Reshaping a nanobody against a bacterial sigma factor

The surface this nanobody covered is mostly helical, a strip of valine, isoleucine and leucine side chains bordered by charged residues, most of them basic. It belongs to a bacterial sigma factor, a protein that directs RNA polymerase to promoters. All structures and binding outcomes here were computed, not measured.

Target sequence: MPTLETNRAIDAVWRIESARLIAGLTRMVHDVGLAEELAQDALVAALEQWPASGVPRNPGAWLMTVAKRRVIDLLRRKERLDQKV

Starting nanobody: QVQLVESGGGLVQPGGSLRLSCAASGFIFSPIITGWYRQAPGKQRELVARFNILDIKEYADSVKGRFTISGDNAKNTVYLQMNSLKPEDTAVYYCNAKGVGRRSGVRVDDYWGQGTQVTVSS

Folding the sequences together gives this model.
Amino acid sequence: MPTLETNRAIDAVWRIESARLIAGLTRMVHDVGLAEELAQDALVAALEQWPASGVPRNPGAWLMTVAKRRVIDLLRRKERLDQKV
Amino acid sequence: QVQLVESGGGLVQPGGSLRLSCAASGFIFSPIITGWYRQAPGKQRELVARFNILDIKEYADSVKGRFTISGDNAKNTVYLQMNSLKPEDTAVYYCNAKGVGRRSGVRVDDYWGQGTQVTVSS
């Protein structure tokens, strides 16, 4: 169950980390729009998980790891679609 | 423009070792997935080993324990250490790097080297 404290912690982390996260992702995917979508996916994951697990010791690194996993999955999904007959 | 160049192939006896190298030249990009594939005559190209930007490594079952993939970001080079080679490892080995395309619609940019022959025979 999300709490006011957890939601405030997530908001604070996002205000601090989002620009750096998006900048790093943009260097990986060369598309600011996609980088913003990936960062948003990581934020959604934090909203779903941190209320139960607690805020990680390094929240920015956690968000980047989730975003990187999404990029890997996206490439694998797109590769399969591009290879369909 | 990215070019991938493999080296280190050759003829080796069963039980021997080889180390393949794949150097990226030209404009450097940040690949998301990098690895080695192989293709024997008359067979489909198959994954040998790859890793991703989270340093998660995958190996074909037939090479686990014998082959090790590694990278050196400073040299833009990926290696495949192949030990305990068997005749069934005979194939052309290809380096591959996958990234996100720079155009809308998110496409896989898929770069392949020209291959290096590995032959394991008496």
């Amino acid at each position: 169950m999300p709490t006011l404290e957890t939601n405030r912690a997530i908001d604070a982390v996002w205000r601090i980390e989002s620009a750096r996260l998006i900048a790093g992702l943009t260097r990986m995917v060369h598309d600011v729009g996609l980088a913003e979508e990936l960062a948003q996916d990581a934020l959604v994951a934090a909203l779903e998980q941190w209320p139960a697990s607690g805020v990680p010791r390094n929240p920015g690194a956690w968000l980047m790891t989730v975003a990187k996993r999404r990029v890997i999955d996206l490439l694998r999904r797109k590769e399969r679609l591009d290879q369909k007959v | 423009q990215v070019q991938l160049v493999e080296s280190g192939g050759g003829l080796v006896q069963p039980g021997g070792s080889l180390r393949l190298s794949c150097a990226a030249s030209g404009f450097i990009f940040s690949p998301i997935i990098t690895g080695w594939y192989r293709q024997a005559p008359g067979k489909q190209r198959e994954l040998v080993a790859r890793f991703n930007i989270l340093d998660i490594k995958e190996y074909a079952d037939s090479v686990k324990g014998r082959f090790t993939i590694s990278g050196d970001n400073a040299k833009n080079t990926v290696y495949l250490q192949m030990n305990s080679l068997k005749p069934e490892d005979t194939a052309v080995y290809y380096c591959n790097a996958k990234g996100v395309g720079r155009r809308s619609g998110v496409r896989v940019d898929d770069y392949w080297g020209q291959g290096t022959q590995v032959t394991v025979s008496s």

Numbering runs sequentially along each chain, not by an antibody scheme. Every substitution was in the nanobody, and each variant was compared with the parent sequence, the best design up to that point.

S30D+N52D changed a CDR1 serine that grazed target M28 and a CDR2 asparagine that rested on target I72. The pair was predicted to boost binding and became the parent sequence. D30 lay near target R27, D52 stayed on I72, and binder R50 gained a salt bridge to target E79. Added negative charge plausibly suited this basic surface, though neither substitution was tested alone.

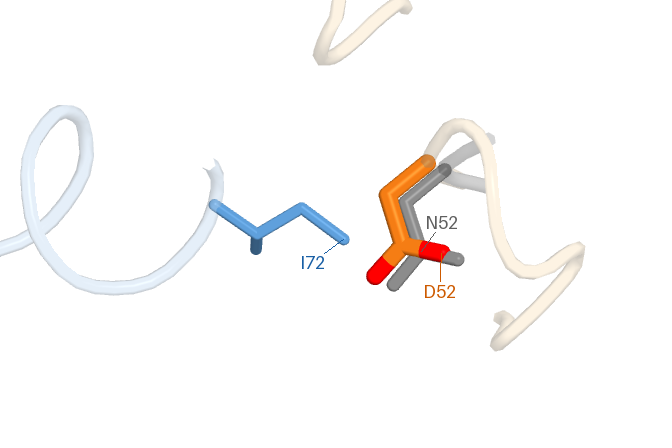
N52D beside target I72, with the old side chain in gray, the new one in orange and the target in blue. Dashes in these pictures mark polar contacts in a single prediction; some don't hold up in repeat predictions, and the text doesn't count them.

D52M+L54W replaced that aspartate on target I72 and a leucine nestled among target T65, K68, R69 and I72. The variant was far inferior by the score and could not be placed reliably on the target. Either larger side chain may have crowded CDR2 off the helix.

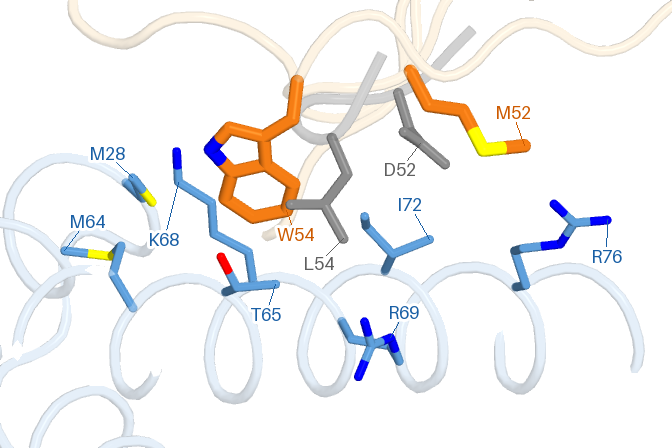
D52M+L54W laid onto the parent's pose, with target T65, K68, R69, I72 and R76.

In L54N+G101H, the same leucine changed along with a CDR3 glycine that skimmed target V29. This was predicted to diminish binding sharply, and no dependable binding geometry emerged. Asparagine is near leucine in size but polar, so lost hydrophobic contact is one explanation. The histidine could also have strained CDR3.

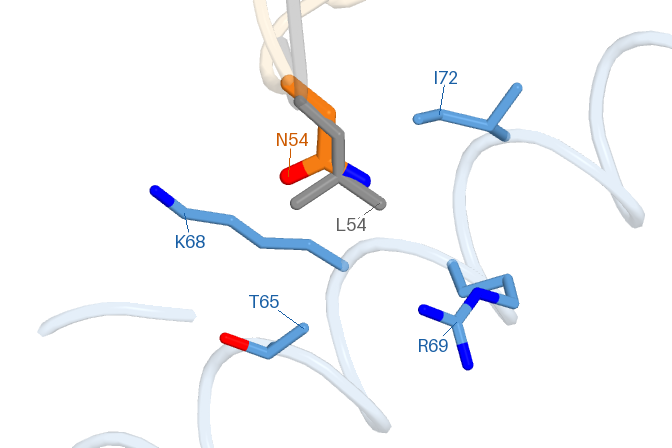
L54N among target T65, K68, R69 and I72.

I33E+I53Y exchanged two isoleucines, one in CDR1 against target R76 and one in CDR2 against target M28, K68 and I72. The result was inferior by the score. E33 formed a salt bridge with R76 but also approached the target's acidic E79, while Y53 added a hydrogen bond to the K68 backbone. Binder E58 and K98 lost their salt bridges, and L54 left target I72. Repulsion and those losses may have outweighed the new bonds.

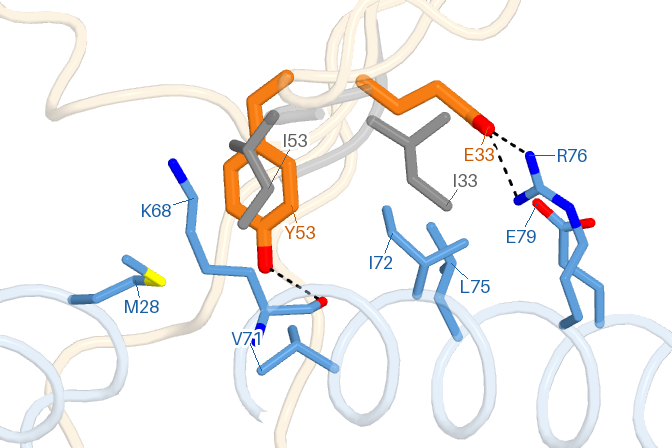
I33E+I53Y with target M28, K68, I72, R76 and E79.

R50L+K98Y removed basic residues from CDR2 and CDR3 that both formed salt bridges with target E79, although R50 also lay near the like-charged target R76. The change was predicted to diminish binding. L50 and Y98 made only glancing contacts, suggesting that pairing with E79 was worth more than relief from R76.

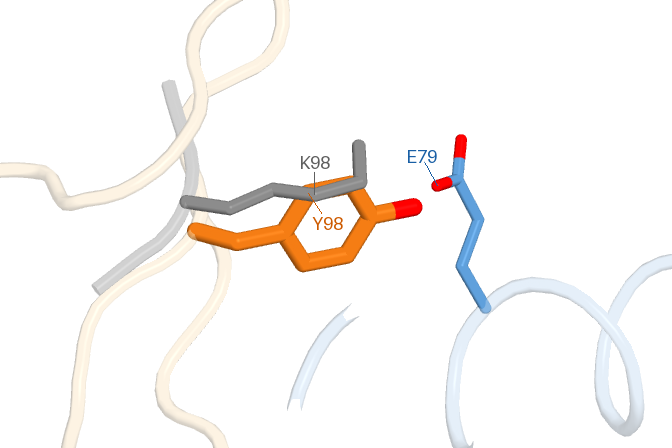
K98Y opposite target E79.

D52Y+V106L enlarged the aspartate on target I72 and a CDR3 valine lying against target L74 and K78. By the score, this variant was far inferior. Its position on the target was too uncertain to read contacts from, so crowding at either site was only a guess.

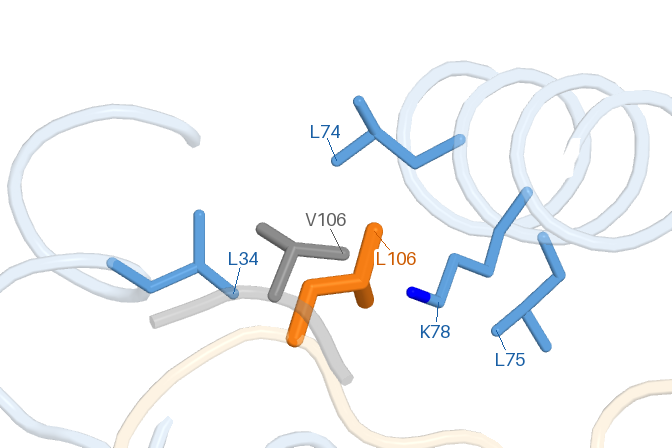
V106L with target L34, L74, L75 and K78.

R107E reversed the charge of a CDR3 residue that had no consistent contact with the target. Predicted binding was about the same, and the parent sequence stayed. E107 likewise found no partner, which probably explains the tolerance. A new salt bridge from binder D52 to target R76 brought no clear benefit.

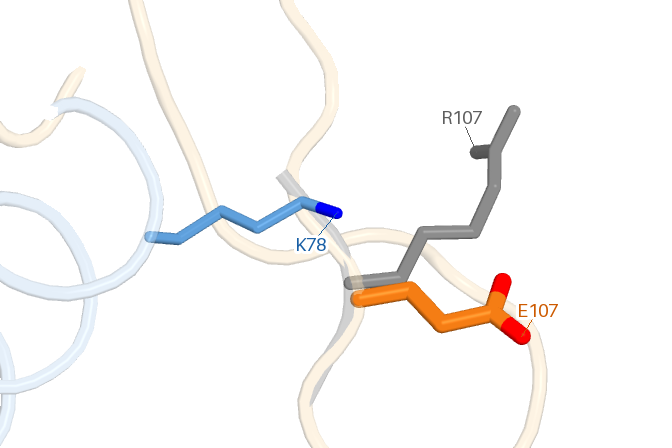
R107E shown with target K78.

V100L+R102A altered a CDR3 valine seated on target V29 and L75 and an arginine that brushed target H30. The variant was superior by the score, and both substitutions were carried forward. L100 kept the valine's partners, reached target K78 and made a backbone hydrogen bond to H30, which A102 still only brushed. Binder I53 gained target V71, although R50 and E58 lost salt bridges. Leucine may have filled the hydrophobic strip better, and shedding a positive charge may also have helped.

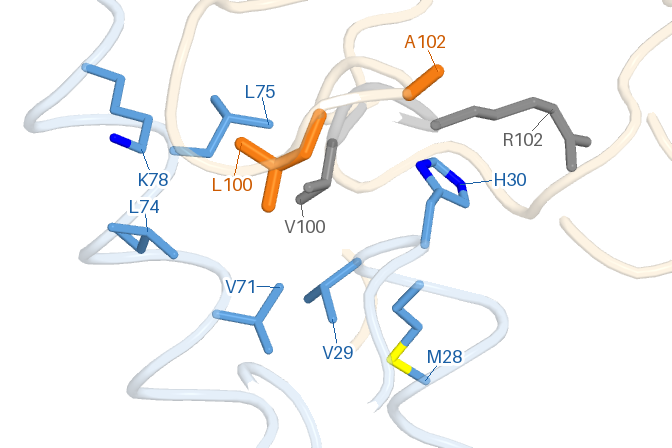
V100L+R102A with target V29, H30, L74, L75 and K78.

F29Q replaced a CDR1 phenylalanine that scarcely met target H30. The variant was level by the score and was not kept. Glutamine settled more closely against H30, but this peripheral contact apparently counted for little.

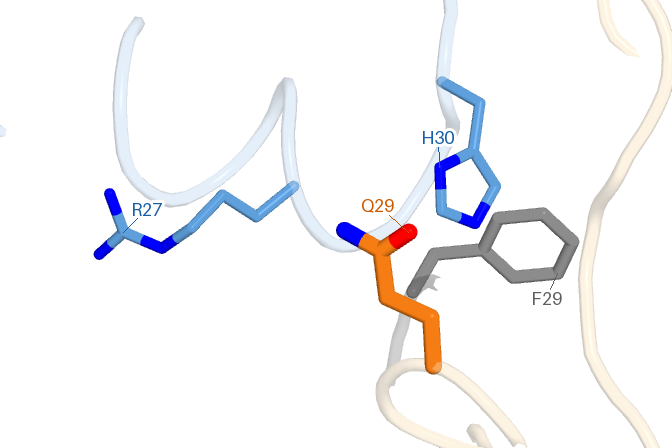
F29Q near target R27 and H30.

G101D put an acid in place of the glycine that lightly touched target V29 and H30. It was predicted to boost binding and joined the parent sequence. D101 itself remained at the margin, but its neighbors engaged: L100 reached target L74, A102 formed a backbone-to-backbone hydrogen bond with V29, and R103 leaned on H30. Although backbone bonds farther along CDR3 were lost, aspartate may have steadied a useful loop shape or improved the charge balance.

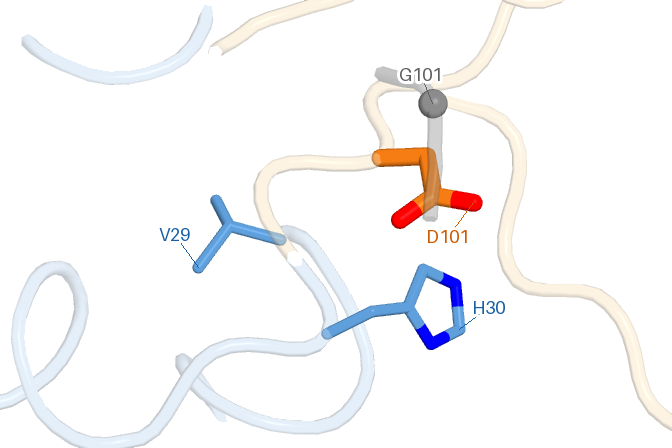
G101D beside target V29 and H30.

I33R placed a positive charge where isoleucine had rested on target R76. Predicted binding was essentially unchanged, so I33 stayed. The arginine contacted target L75 and paired with E79 while sitting close to R76, and attraction and repulsion may have cancelled.

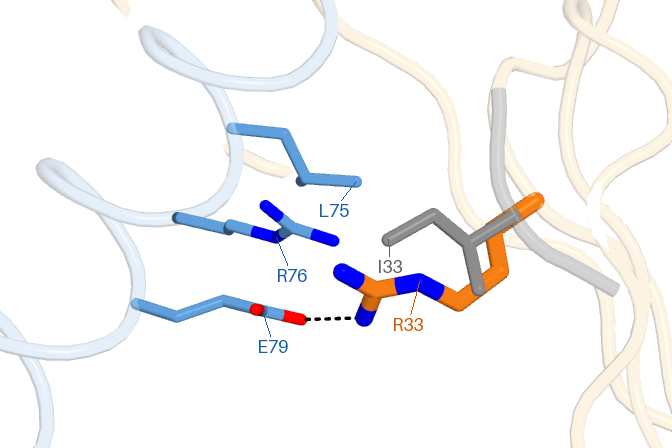
I33R with target L75, R76 and E79.

I53V+G99F shortened the isoleucine touching target K68, V71 and I72 and added a ring to a CDR3 glycine that grazed target L75. The variant was comparable by the score and was set aside. V53 held K68 and I72 but not V71, and F99 found no lasting contact, so the ring probably added little to the interface.

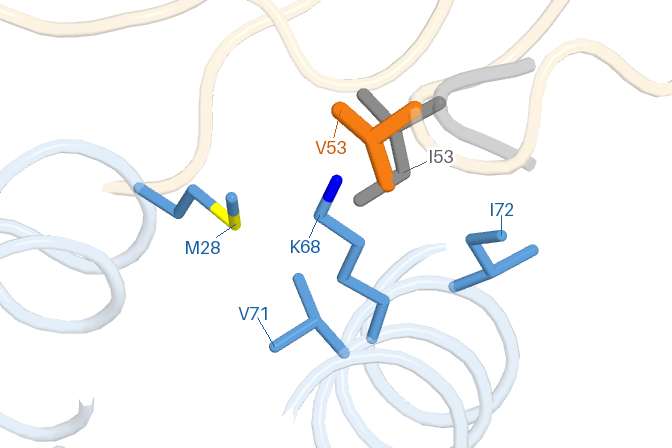
I53V with target M28, K68, V71 and I72.

D52Y, now alone, replaced the aspartate lying on target I72. It was predicted to diminish binding greatly. Tyrosine kept I72 and even hydrogen-bonded to target R76, but binder K98 and V108 lost contact with target L75. The local contacts did not explain so large a drop. Since every variant with methionine or tyrosine here fared badly, the position may need a short polar side chain.

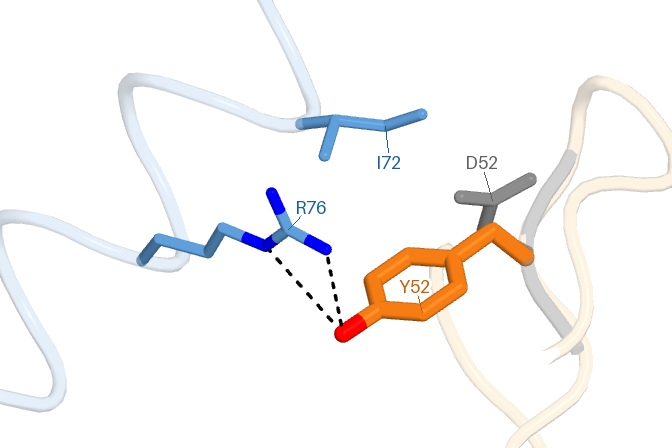
D52Y against target I72 and R76.

I53W+D101Y brought aromatic rings to the isoleucine on target K68, V71 and I72 and to the aspartate skirting target V29 and H30. This variant was markedly inferior by the score. W53 added target M28 and Y101 pressed on H30, but binder I32 lost M28 and I72, and L100 lost target L74. The rings may have made their contacts by displacing better-fitting neighbors.

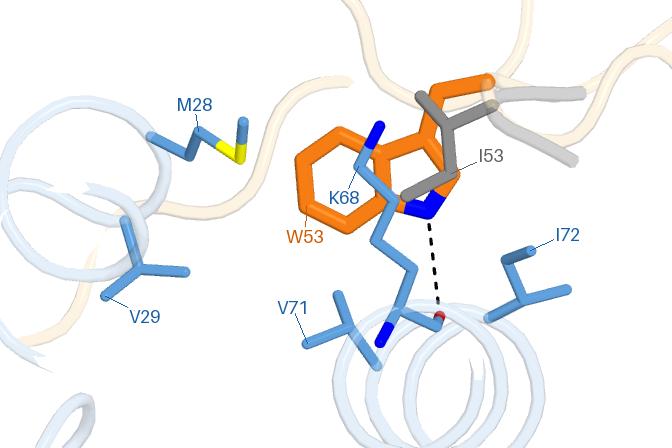
I53W among target M28, V29, K68, V71 and I72.

D101G+V106F restored the glycine near target V29 and H30 and enlarged the valine on target L74 and K78. The pair was predicted to diminish binding. F106 traded L74 for target D31 and L34, while binder A102 and R103 lost their holds on V29 and H30. Those holds had arrived with D101, so the reversion could explain the decline, leaving the phenylalanine's share uncertain.

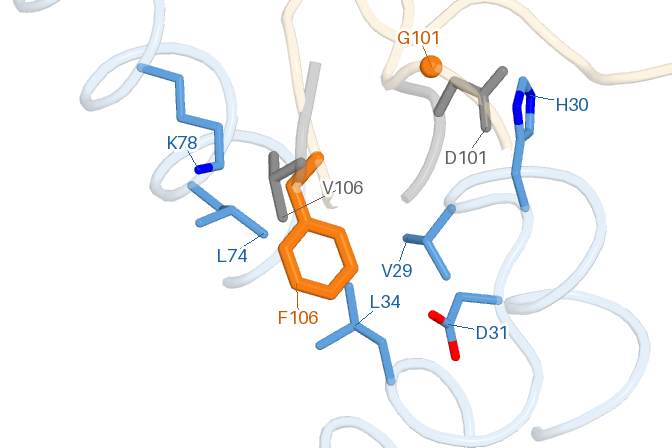
D101G+V106F with target V29, H30, D31, L34, L74 and K78.

I32M+L100H changed a CDR1 isoleucine covering target M28, V71, I72 and L75 and the leucine on target L74 and L75. Predicted binding was greatly diminished. M32 gained target V29 but lost I72, and H100 left both leucines for target L34. New salt bridges elsewhere did not compensate, suggesting that a close hydrophobic fit mattered more.

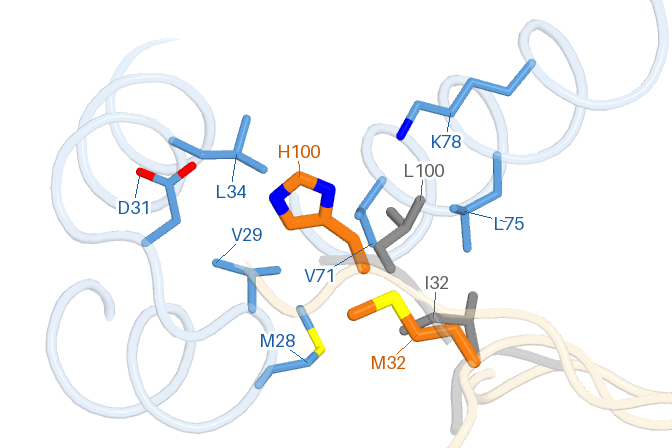
I32M+L100H with target M28, V29, L34, V71 and L75.

I53V on its own trimmed the side chain touching target K68, V71 and I72. It was about equal by the score, and the parent sequence was retained. Valine again gave up V71, a contact that therefore seemed dispensable.

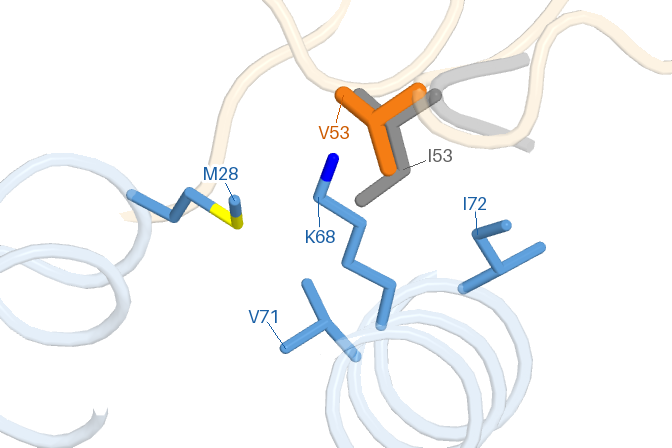
I53V beside target M28, K68, V71 and I72.

The best design overall carried S30D+N52D+V100L+G101D+R102A. It was far superior to the starting nanobody by the score, and its interface was predicted with confidence.

Final sequence: QVQLVESGGGLVQPGGSLRLSCAASGFIFDPIITGWYRQAPGKQRELVARFDILDIKEYADSVKGRFTISGDNAKNTVYLQMNSLKPEDTAVYYCNAKGLDARSGVRVDDYWGQGTQVTVSS

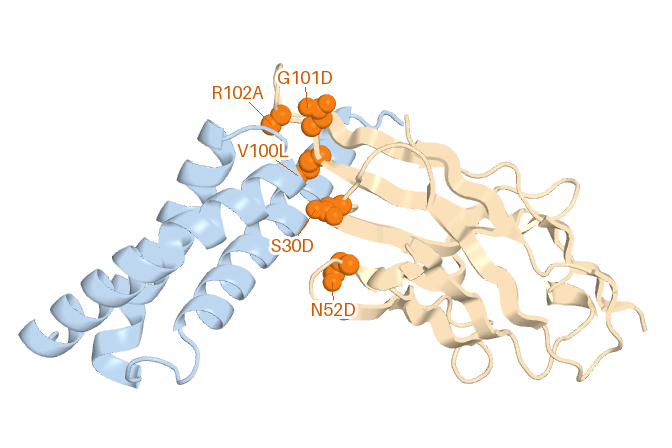
The final complex, with the target in pale blue, the nanobody in pale orange and side chains that differ from the start as orange spheres.

The predictions favor a binder that covers target V71, I72, L74 and L75 with medium-sized aliphatic side chains. Binder I32, I53, L54, L100, V106 and V108 supplied that cover, and valine also served at 53. Around it, they favor binder D30 paired with target R27, binder K98 paired with target E79, a short polar residue such as aspartate at 52, and aspartate at 101, which seemed to help CDR3 settle against target V29 and H30. Binder positions 29, 99 and 107 tolerated the changes tried, while neither charge brought a gain at 33, between target R76 and E79.

The clearest thing to avoid is tyrosine at binder position 52. Paired substitutions also argue, less directly, against large rings at 53 or 54, polar residues at 54 or 100, and removing R50 and K98 together. An extra hydrogen bond or salt bridge was a poor trade in these models when it came with looser coverage of the hydrophobic strip.